Changes to a minibinder against a Nocardioides DksA/TraR zinc finger protein

The target was a zinc finger DksA/TraR C4-type domain-containing protein from Nocardioides.

Target sequence: MRVSHQLDQQSPDHSTDHFADLLAEAEQTRRNQLAGLPPDTSLVSAAHRASVTRILNSILAAQARLNAGTYGLCDDCKHEIDNRSLRARPWTTLCDPCIRR

Starting binder sequence: ESERERQERERAQDLEILMRAFRRAYRAARRVRGSRRTIRQLRQLLRRMRQILDKLRDRDDYRYEFREFERLQKQLEELIRRSR

Computed backbone of the complex, before any changes:
Amino acid sequence: MRVSHQLDQQSPDHSTDHFADLLAEAEQTRRNQLAGLPPDTSLVSAAHRASVTRILNSILAAQARLNAGTYGLCDDCKHEIDNRSLRARPWTTLCDPCIRR
Amino acid sequence: ESERERQERERAQDLEILMRAFRRAYRAARRVRGSRRTIRQLRQLLRRMRQILDKLRDRDDYRYEFREFERLQKQLEELIRRSR
Repeated sequence: MRVSHQLDQQSPDHSTDHFADLLAEAEQTRRNQLAGLPPDTSLVSAAHRASVTRILNSILAAQARLNAGTYGLCDDCKHEIDNRSLRARPWTTLCDPCIRR
Repeated sequence: ESERERQERERAQDLEILMRAFRRAYRAARRVRGSRRTIRQLRQLLRRMRQILDKLRDRDDYRYEFREFERLQKQLEELIRRSR
């Protein structure tokens, strides 16, 4: 029976793969939202587009951090963000203590 | 400015825009003279918009609420326009 070297390169159950999947789904959702928005004609519709765009940018930045190996660190205090928070909002950049400050 | 402070400022800006839109819609709807059915429909739209604003004060995630508020606002504005 041959031994496959490729099993050591990727594991489908690693937490990195899980968060990558969550971020990709969130990215697709936000791109679909932006594609479905009409041209801006009011302050409310502009705020809506800006809000979705800010979330999309946060998702893209989280994907970059995941690829760079720095994912999951709080931007303010630099401690690890709790996994429950990351599963609920994988693009979050703040831990609960810093949100509450 | 910390990341928390930046996120809070952006959230407050979004809520203020929606509150202004709601107040304007409320004032315009009160001036409408029309059938009892039309007035009931306007009240229902305003109540649903207010319920969304109340949820937004308690939430960090605006994913659904912005879209639903905008949909209701467009329906209300169209009903007002047809009633003038």

All structures and effects described here were computed by prediction rather than measured, and real binding may differ.

1. Glu3Ser, Ala21Tyr and Phe66Glu together were expected to reduce affinity relative to the starting design. Binder Glu3 had lain against target Asp75 and Leu94, Ala21 had grazed Val44, and Phe66 had rested on Ala47, His48 and Ser51. The mutant could not be placed reliably on the target. Replacing a packed ring with a charge may have been costly, but the three changes were not separated.

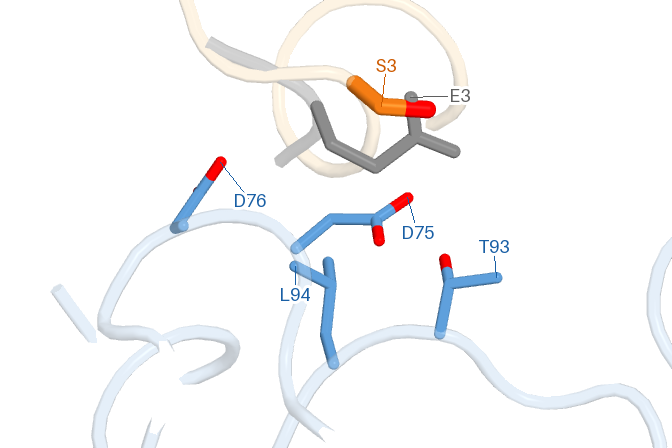
Glu3Ser overlaid on the earlier pose near target Asp75, Asp76, Thr93 and Leu94, with the old side chain gray, the new one orange and target residues blue. Each close-up shows one of several predicted models, with close polar atoms joined by dashes; some don't hold up in repeat predictions, and the text doesn't count them.

2. The predicted effect of Glu3Ala with Gln7Met, both in the binder's first helix, was positive. Ala3 removed a negative charge beside target Asp75 while keeping the backbone hydrogen bond to Asp76 and the contact with Leu94. Met7 packed against target Leu94 and Ile99. Both old side chains had hydrogen-bonded to Thr93, so reduced repulsion and added nonpolar contact apparently outweighed those bonds. This mutant became the working design.

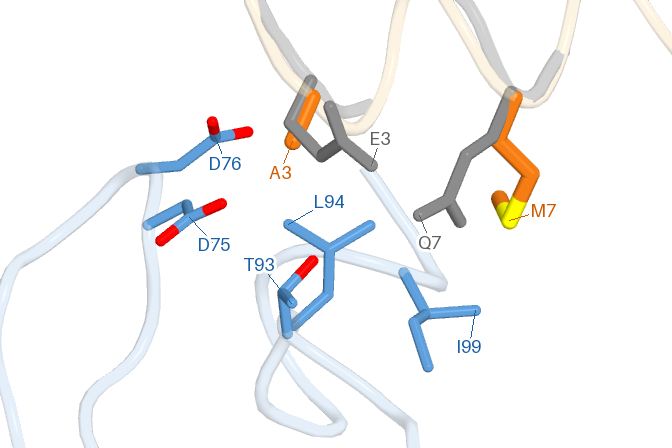
Glu3Ala and Gln7Met beside target Asp75, Asp76, Thr93, Leu94 and Ile99.

3. Arg4Thr, Glu10Tyr and Ile17Met were predicted to be very harmful in combination. Along the binder's first helix, Arg4 had reached target Leu94, Cys98 and Arg101, Glu10 had formed a salt bridge with Arg54, and Ile17 had packed against Leu43, Val44 and Ala47. With three separate contact sites altered and no dependable pose, the loss could not be assigned to any one change.

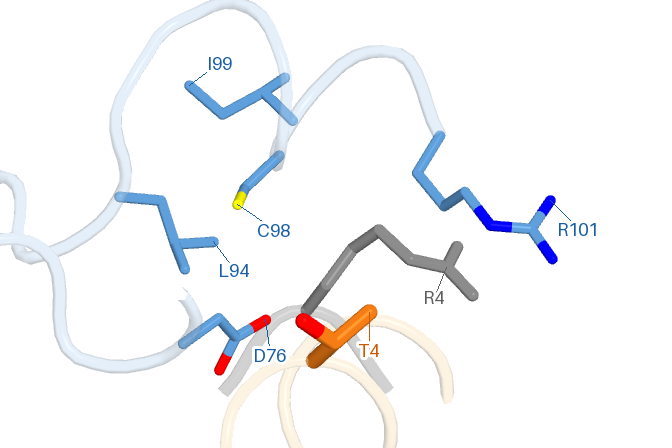
Arg4Thr overlaid on the earlier pose, with target Asp76, Leu94, Cys98, Ile99 and Arg101.

4. For Ser2Asn with Glu70His, the predicted effect was negative. Binder Ser2 had only brushed target Asp76, whereas Glu70, in the third helix, now lay against Val44 and Ser45 and hydrogen-bonded to the Ser45 backbone. A bulky ring may have fitted poorly there, although the mutant's placement was too uncertain to show this.

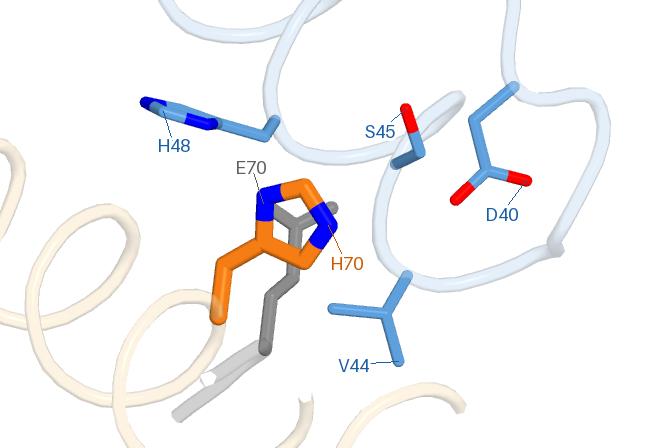
Glu70His near target Asp40, Val44, Ser45 and His48.

5. Arg63Lys and Phe66Ser were expected to reduce affinity sharply. Binder Arg63 had sat against target Arg30, a like charge, and lysine retained that charge. Serine removed most of the surface that Phe66 had presented to target Ala47, His48 and Ser51. No convincing complex emerged, perhaps because packing was lost while the repulsion remained.

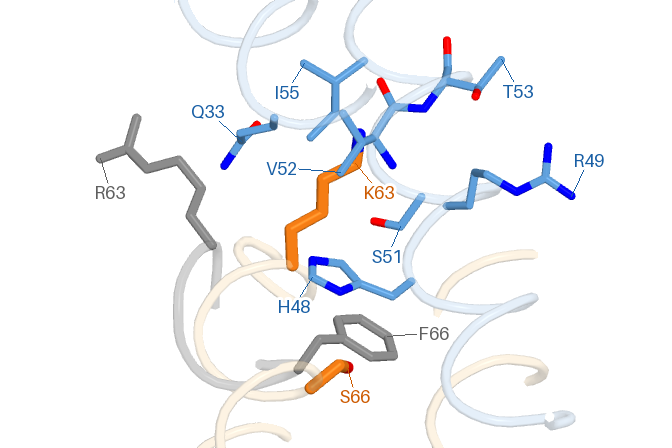
Arg63Lys and Phe66Ser overlaid on the earlier pose, with target residues including His48, Ser51, Val52 and Ile55.

6. Phe66Leu with Glu70Asp was expected to enhance affinity greatly. Binder Leu66 contacted only target His48, and the shorter Asp70 hydrogen-bonded to Ser42 while staying against Val44 and Ser45. Binder Arg63 gained packing on target Ser51, Val52 and Ile55, suggesting that the smaller side chains let the third helix settle differently. The first helix gave up contacts with target Cys98, Leu94 and Ala47. Both changes entered the working design.

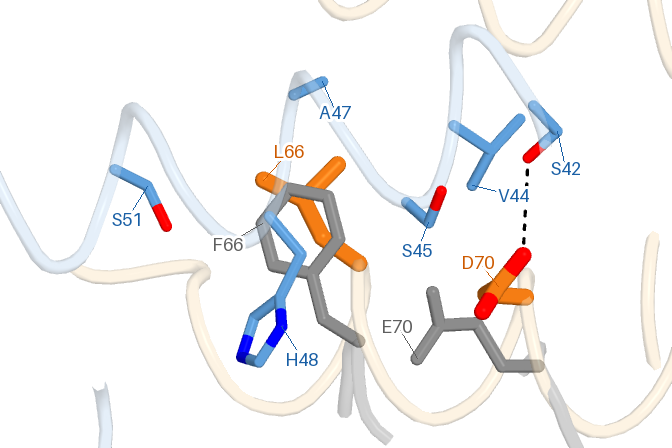
Phe66Leu and Glu70Asp with target Ser42, Val44, Ser45, Ala47, His48 and Ser51.

7. Tyr62Gln and Leu66Met had a strongly negative predicted effect. In the binder loop before the third helix, Tyr62 had skimmed target Arg54, and Gln62 made no lasting contact. Met66 reached target Ala47 as well as His48, and binder Ile17 regained Ala47, but Arg63 moved away from Arg30, Ser51 and Val52. The packing on Ser51 and Val52 may have mattered more than that on Ala47, though either change could have caused the shift.

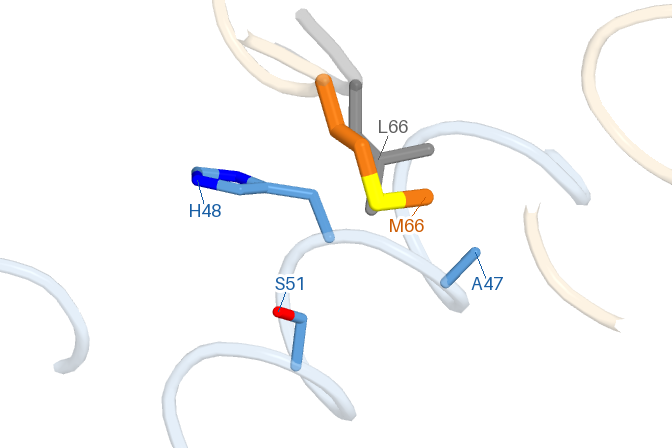
Leu66Met beside target Ala47, His48 and Ser51.

8. Ile17Val with Gln73Glu was predicted to be harmless, though no improvement. Binder Val17 covered target Leu43 and Val44 as isoleucine had, suggesting that a slightly smaller branched side chain sufficed. Position 73 remained at the fringe of target Ser42 and Val44. The working design was left unchanged.

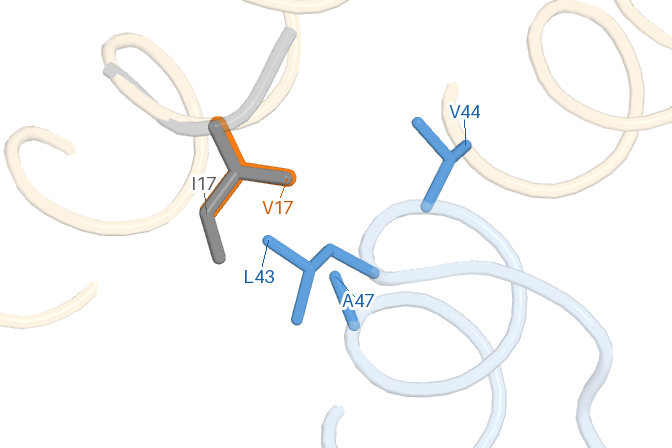
Ile17Val with target Leu43, Val44 and Ala47.

9. A large drop in affinity was expected from Leu66Tyr with Arg67Lys. Both original binder residues had packed against target His48, and the mutant had no well-defined position on the target. Tyrosine restored a large ring where the move from phenylalanine to leucine had accompanied a gain, so crowding was plausible, but a contribution from Lys67 could not be excluded.

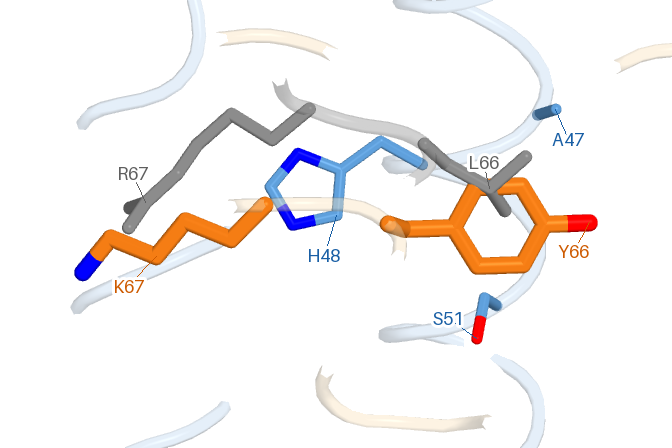
Leu66Tyr and Arg67Lys near target Ala47, His48 and Ser51.

10. Glu10Lys and Ala21Ile were predicted to be severely harmful. Lysine put a positive charge where binder Glu10 had paired with target Arg54, and isoleucine added bulk where Ala21 had just reached Val44. Repulsion, crowding or both could have been responsible, since the prediction settled on no trustworthy arrangement.

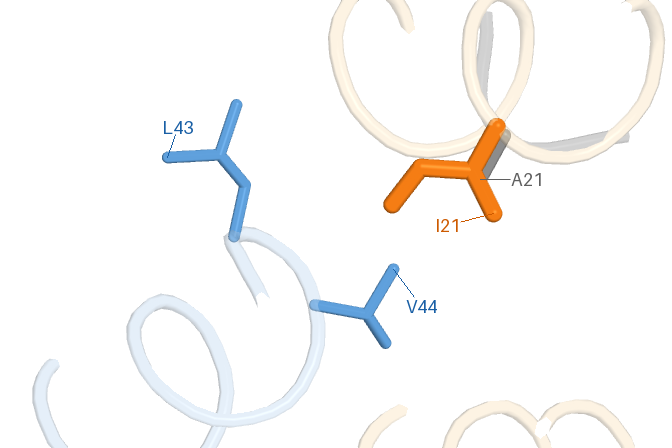
Ala21Ile overlaid on the earlier pose beside target Leu43 and Val44.

11. Arg63Glu, Arg67Gly and Asp70Ala were together predicted to be helpful. Binder Glu63 replaced the like-charge pairing with a salt bridge to target Arg30, kept its packing on Ser51, Val52 and Ile55, and added a backbone hydrogen bond with His48. Gly67 and Ala70 made only glancing contacts, and hydrogen bonds to target Ser42 and Thr41 were lost. Elsewhere, binder Asp61 formed a salt bridge with target Arg89, Arg4 packed on Ile99, and Met7 returned to Leu94. The charge reversal was the likeliest source of the gain, although it was not tested alone. All three changes passed into the working design.

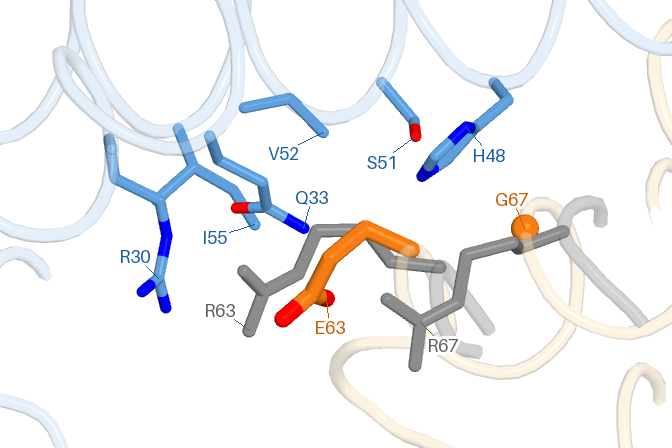
Arg63Glu and Arg67Gly with target Arg30, Gln33, His48, Ser51, Val52 and Ile55.

12. Glu10Asn with Gln73Glu was expected to leave affinity about the same. Binder Asn10 stayed against target Arg54 without a salt bridge, so that bridge appeared dispensable, perhaps because binder Asp14 also paired with Arg54. Gln73 had by now acquired a hydrogen bond to target Ser42 and packing on Val44, and glutamate preserved both. Binder Ala70 gained contact with target Ser45, while Arg4 lost Ile99. Neither change was retained.

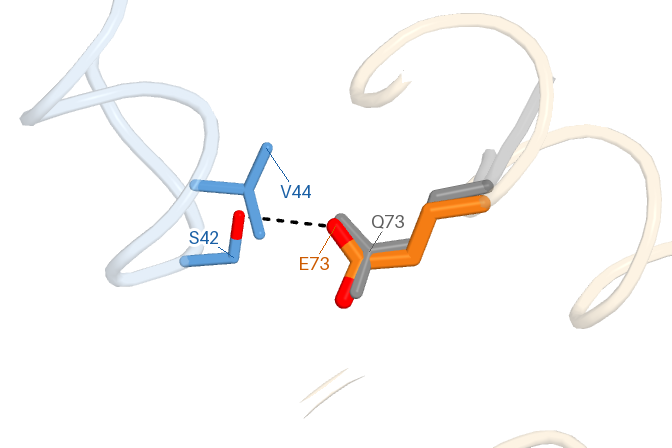
Gln73Glu beside target Ser42 and Val44.

13. The predicted effect of Asp14Glu with Glu63Lys was strongly negative. The first change lengthened the binder side chain that paired with target Arg54, and the second returned a positive charge to the site facing Arg30. The complex could not be modelled with any certainty. Loss of the Arg30 salt bridge was a reasonable explanation, but the longer Glu14 might also have fitted poorly.

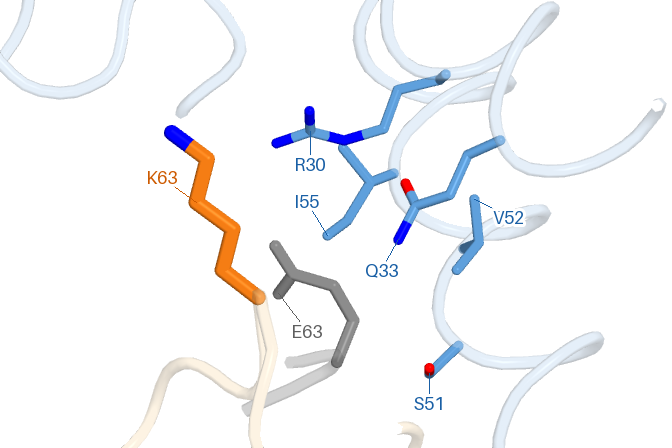
Glu63Lys overlaid on the earlier pose, with target Arg30, Gln33, Ser51, Val52 and Ile55.

14. Gln73Glu and Lys74Ala were predicted to be neutral. Binder Glu73 again held target Ser42 and Val44. Ala74 lost the marginal contact that lysine had made with target Pro38 and Thr41, while Ala70 packed more closely on Val44 and Ser45. Lys74 thus seemed to contribute little, and the working design stood.

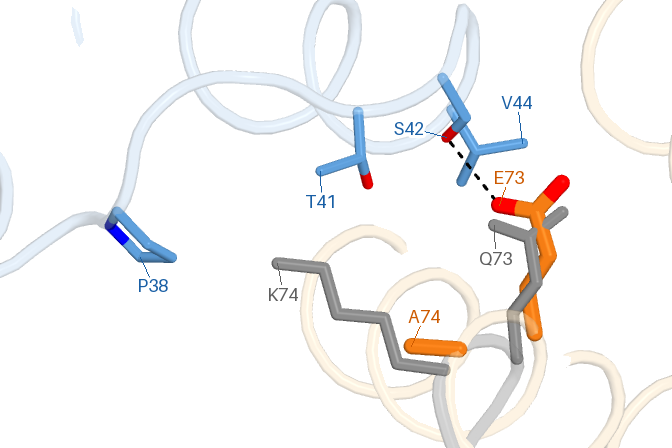
Gln73Glu and Lys74Ala with target Pro38, Thr41, Ser42 and Val44.

15. No appreciable change in affinity was expected from Ile17Val with Arg82Glu. Binder Val17 once more preserved the packing on target Leu43 and Val44. Position 82, near the end of the third helix, had no persistent contact with either charge, which probably explained its tolerance. These changes were not carried forward.

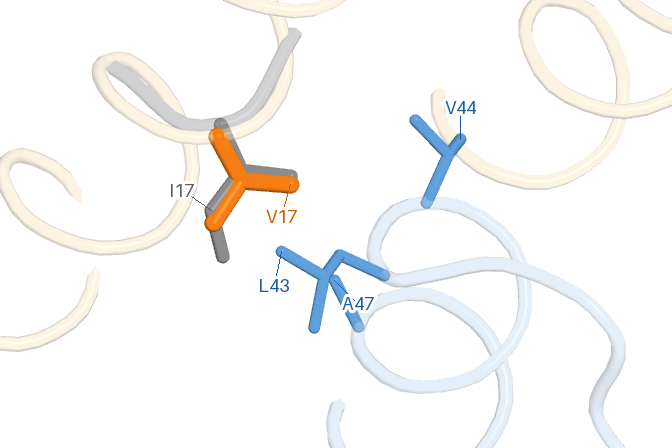
Ile17Val near target Leu43, Val44 and Ala47.

16. Ala3Val, Gln73Met and Lys74Leu were predicted to be harmful. Binder Val3 kept the backbone bond to target Asp76 and touched Asp75 as well as Leu94, but Met7 lost its hold on Leu94. Met73 gave up the Ser42 hydrogen bond and Val44 packing that both glutamine and glutamate had provided, and Leu74 found no stable partner. Losses in either helix could have accounted for the result.

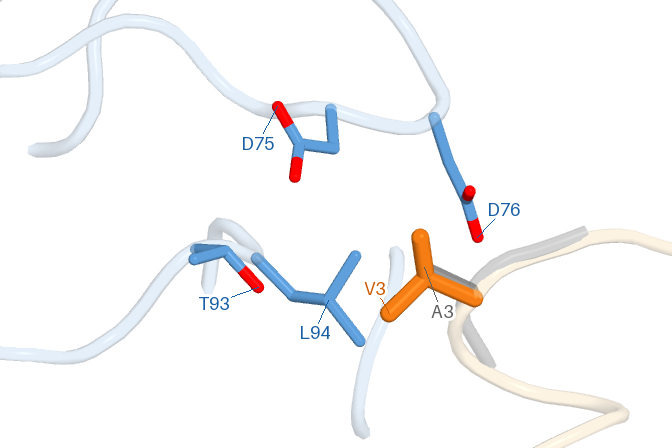
Ala3Val with target Asp75, Asp76, Thr93 and Leu94.

The best design overall was mutant 11, which differed from the start by Glu3Ala, Gln7Met, Arg63Glu, Phe66Leu, Arg67Gly and Glu70Ala. It had a confidently modelled interface and was expected to bind far more strongly than the starting design.

Final binder sequence: ESARERMERERAQDLEILMRAFRRAYRAARRVRGSRRTIRQLRQLLRRMRQILDKLRDRDDYEYELGEFARLQKQLEELIRRSR

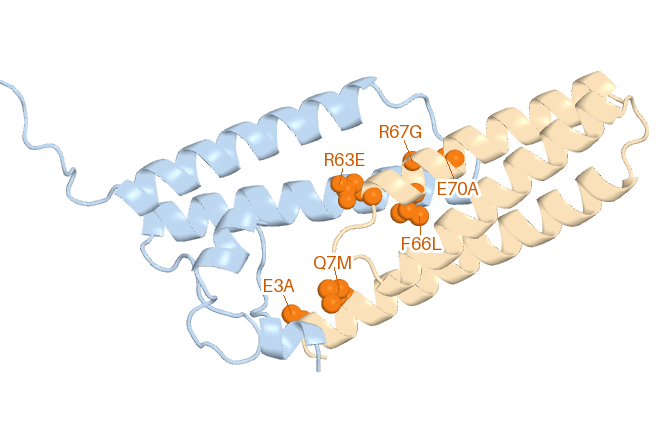
The whole final complex, with the target pale blue, the binder pale orange and side chains that differ from the start as orange spheres.

Against this target, the predictions favored acidic binder residues facing its arginines: Glu63 at Arg30, Asp61 at Arg89, and Asp14 and Glu10 at Arg54, although asparagine was tolerated at position 10. Glu63 also packed on target Ser51, Val52 and Ile55. At the start of the first helix, they favored a small nonpolar Ala3 and a longer Met7 against target Leu94, with Arg4 hydrogen-bonding to the target backbone at Cys98, Ile99 and Arg101.

Around target Leu43 and Val44, the preferred surface was nonpolar, with isoleucine or valine at binder position 17 and support from Leu18 and Phe69. Leucine was the favored residue at position 66, against target His48, and very small residues were accommodated at 67 and 70. Position 73 suited glutamine or glutamate, which could hydrogen-bond to target Ser42, while 74 and 82 appeared to matter little.

The predictions argued against positive charge at binder positions 10 and 63, negative charge at 3, added bulk at 21, a ring at 70, methionine at 73, and the alternatives to leucine tried at 66. Every mutant carried several changes, so these preferences for individual positions remained inferences.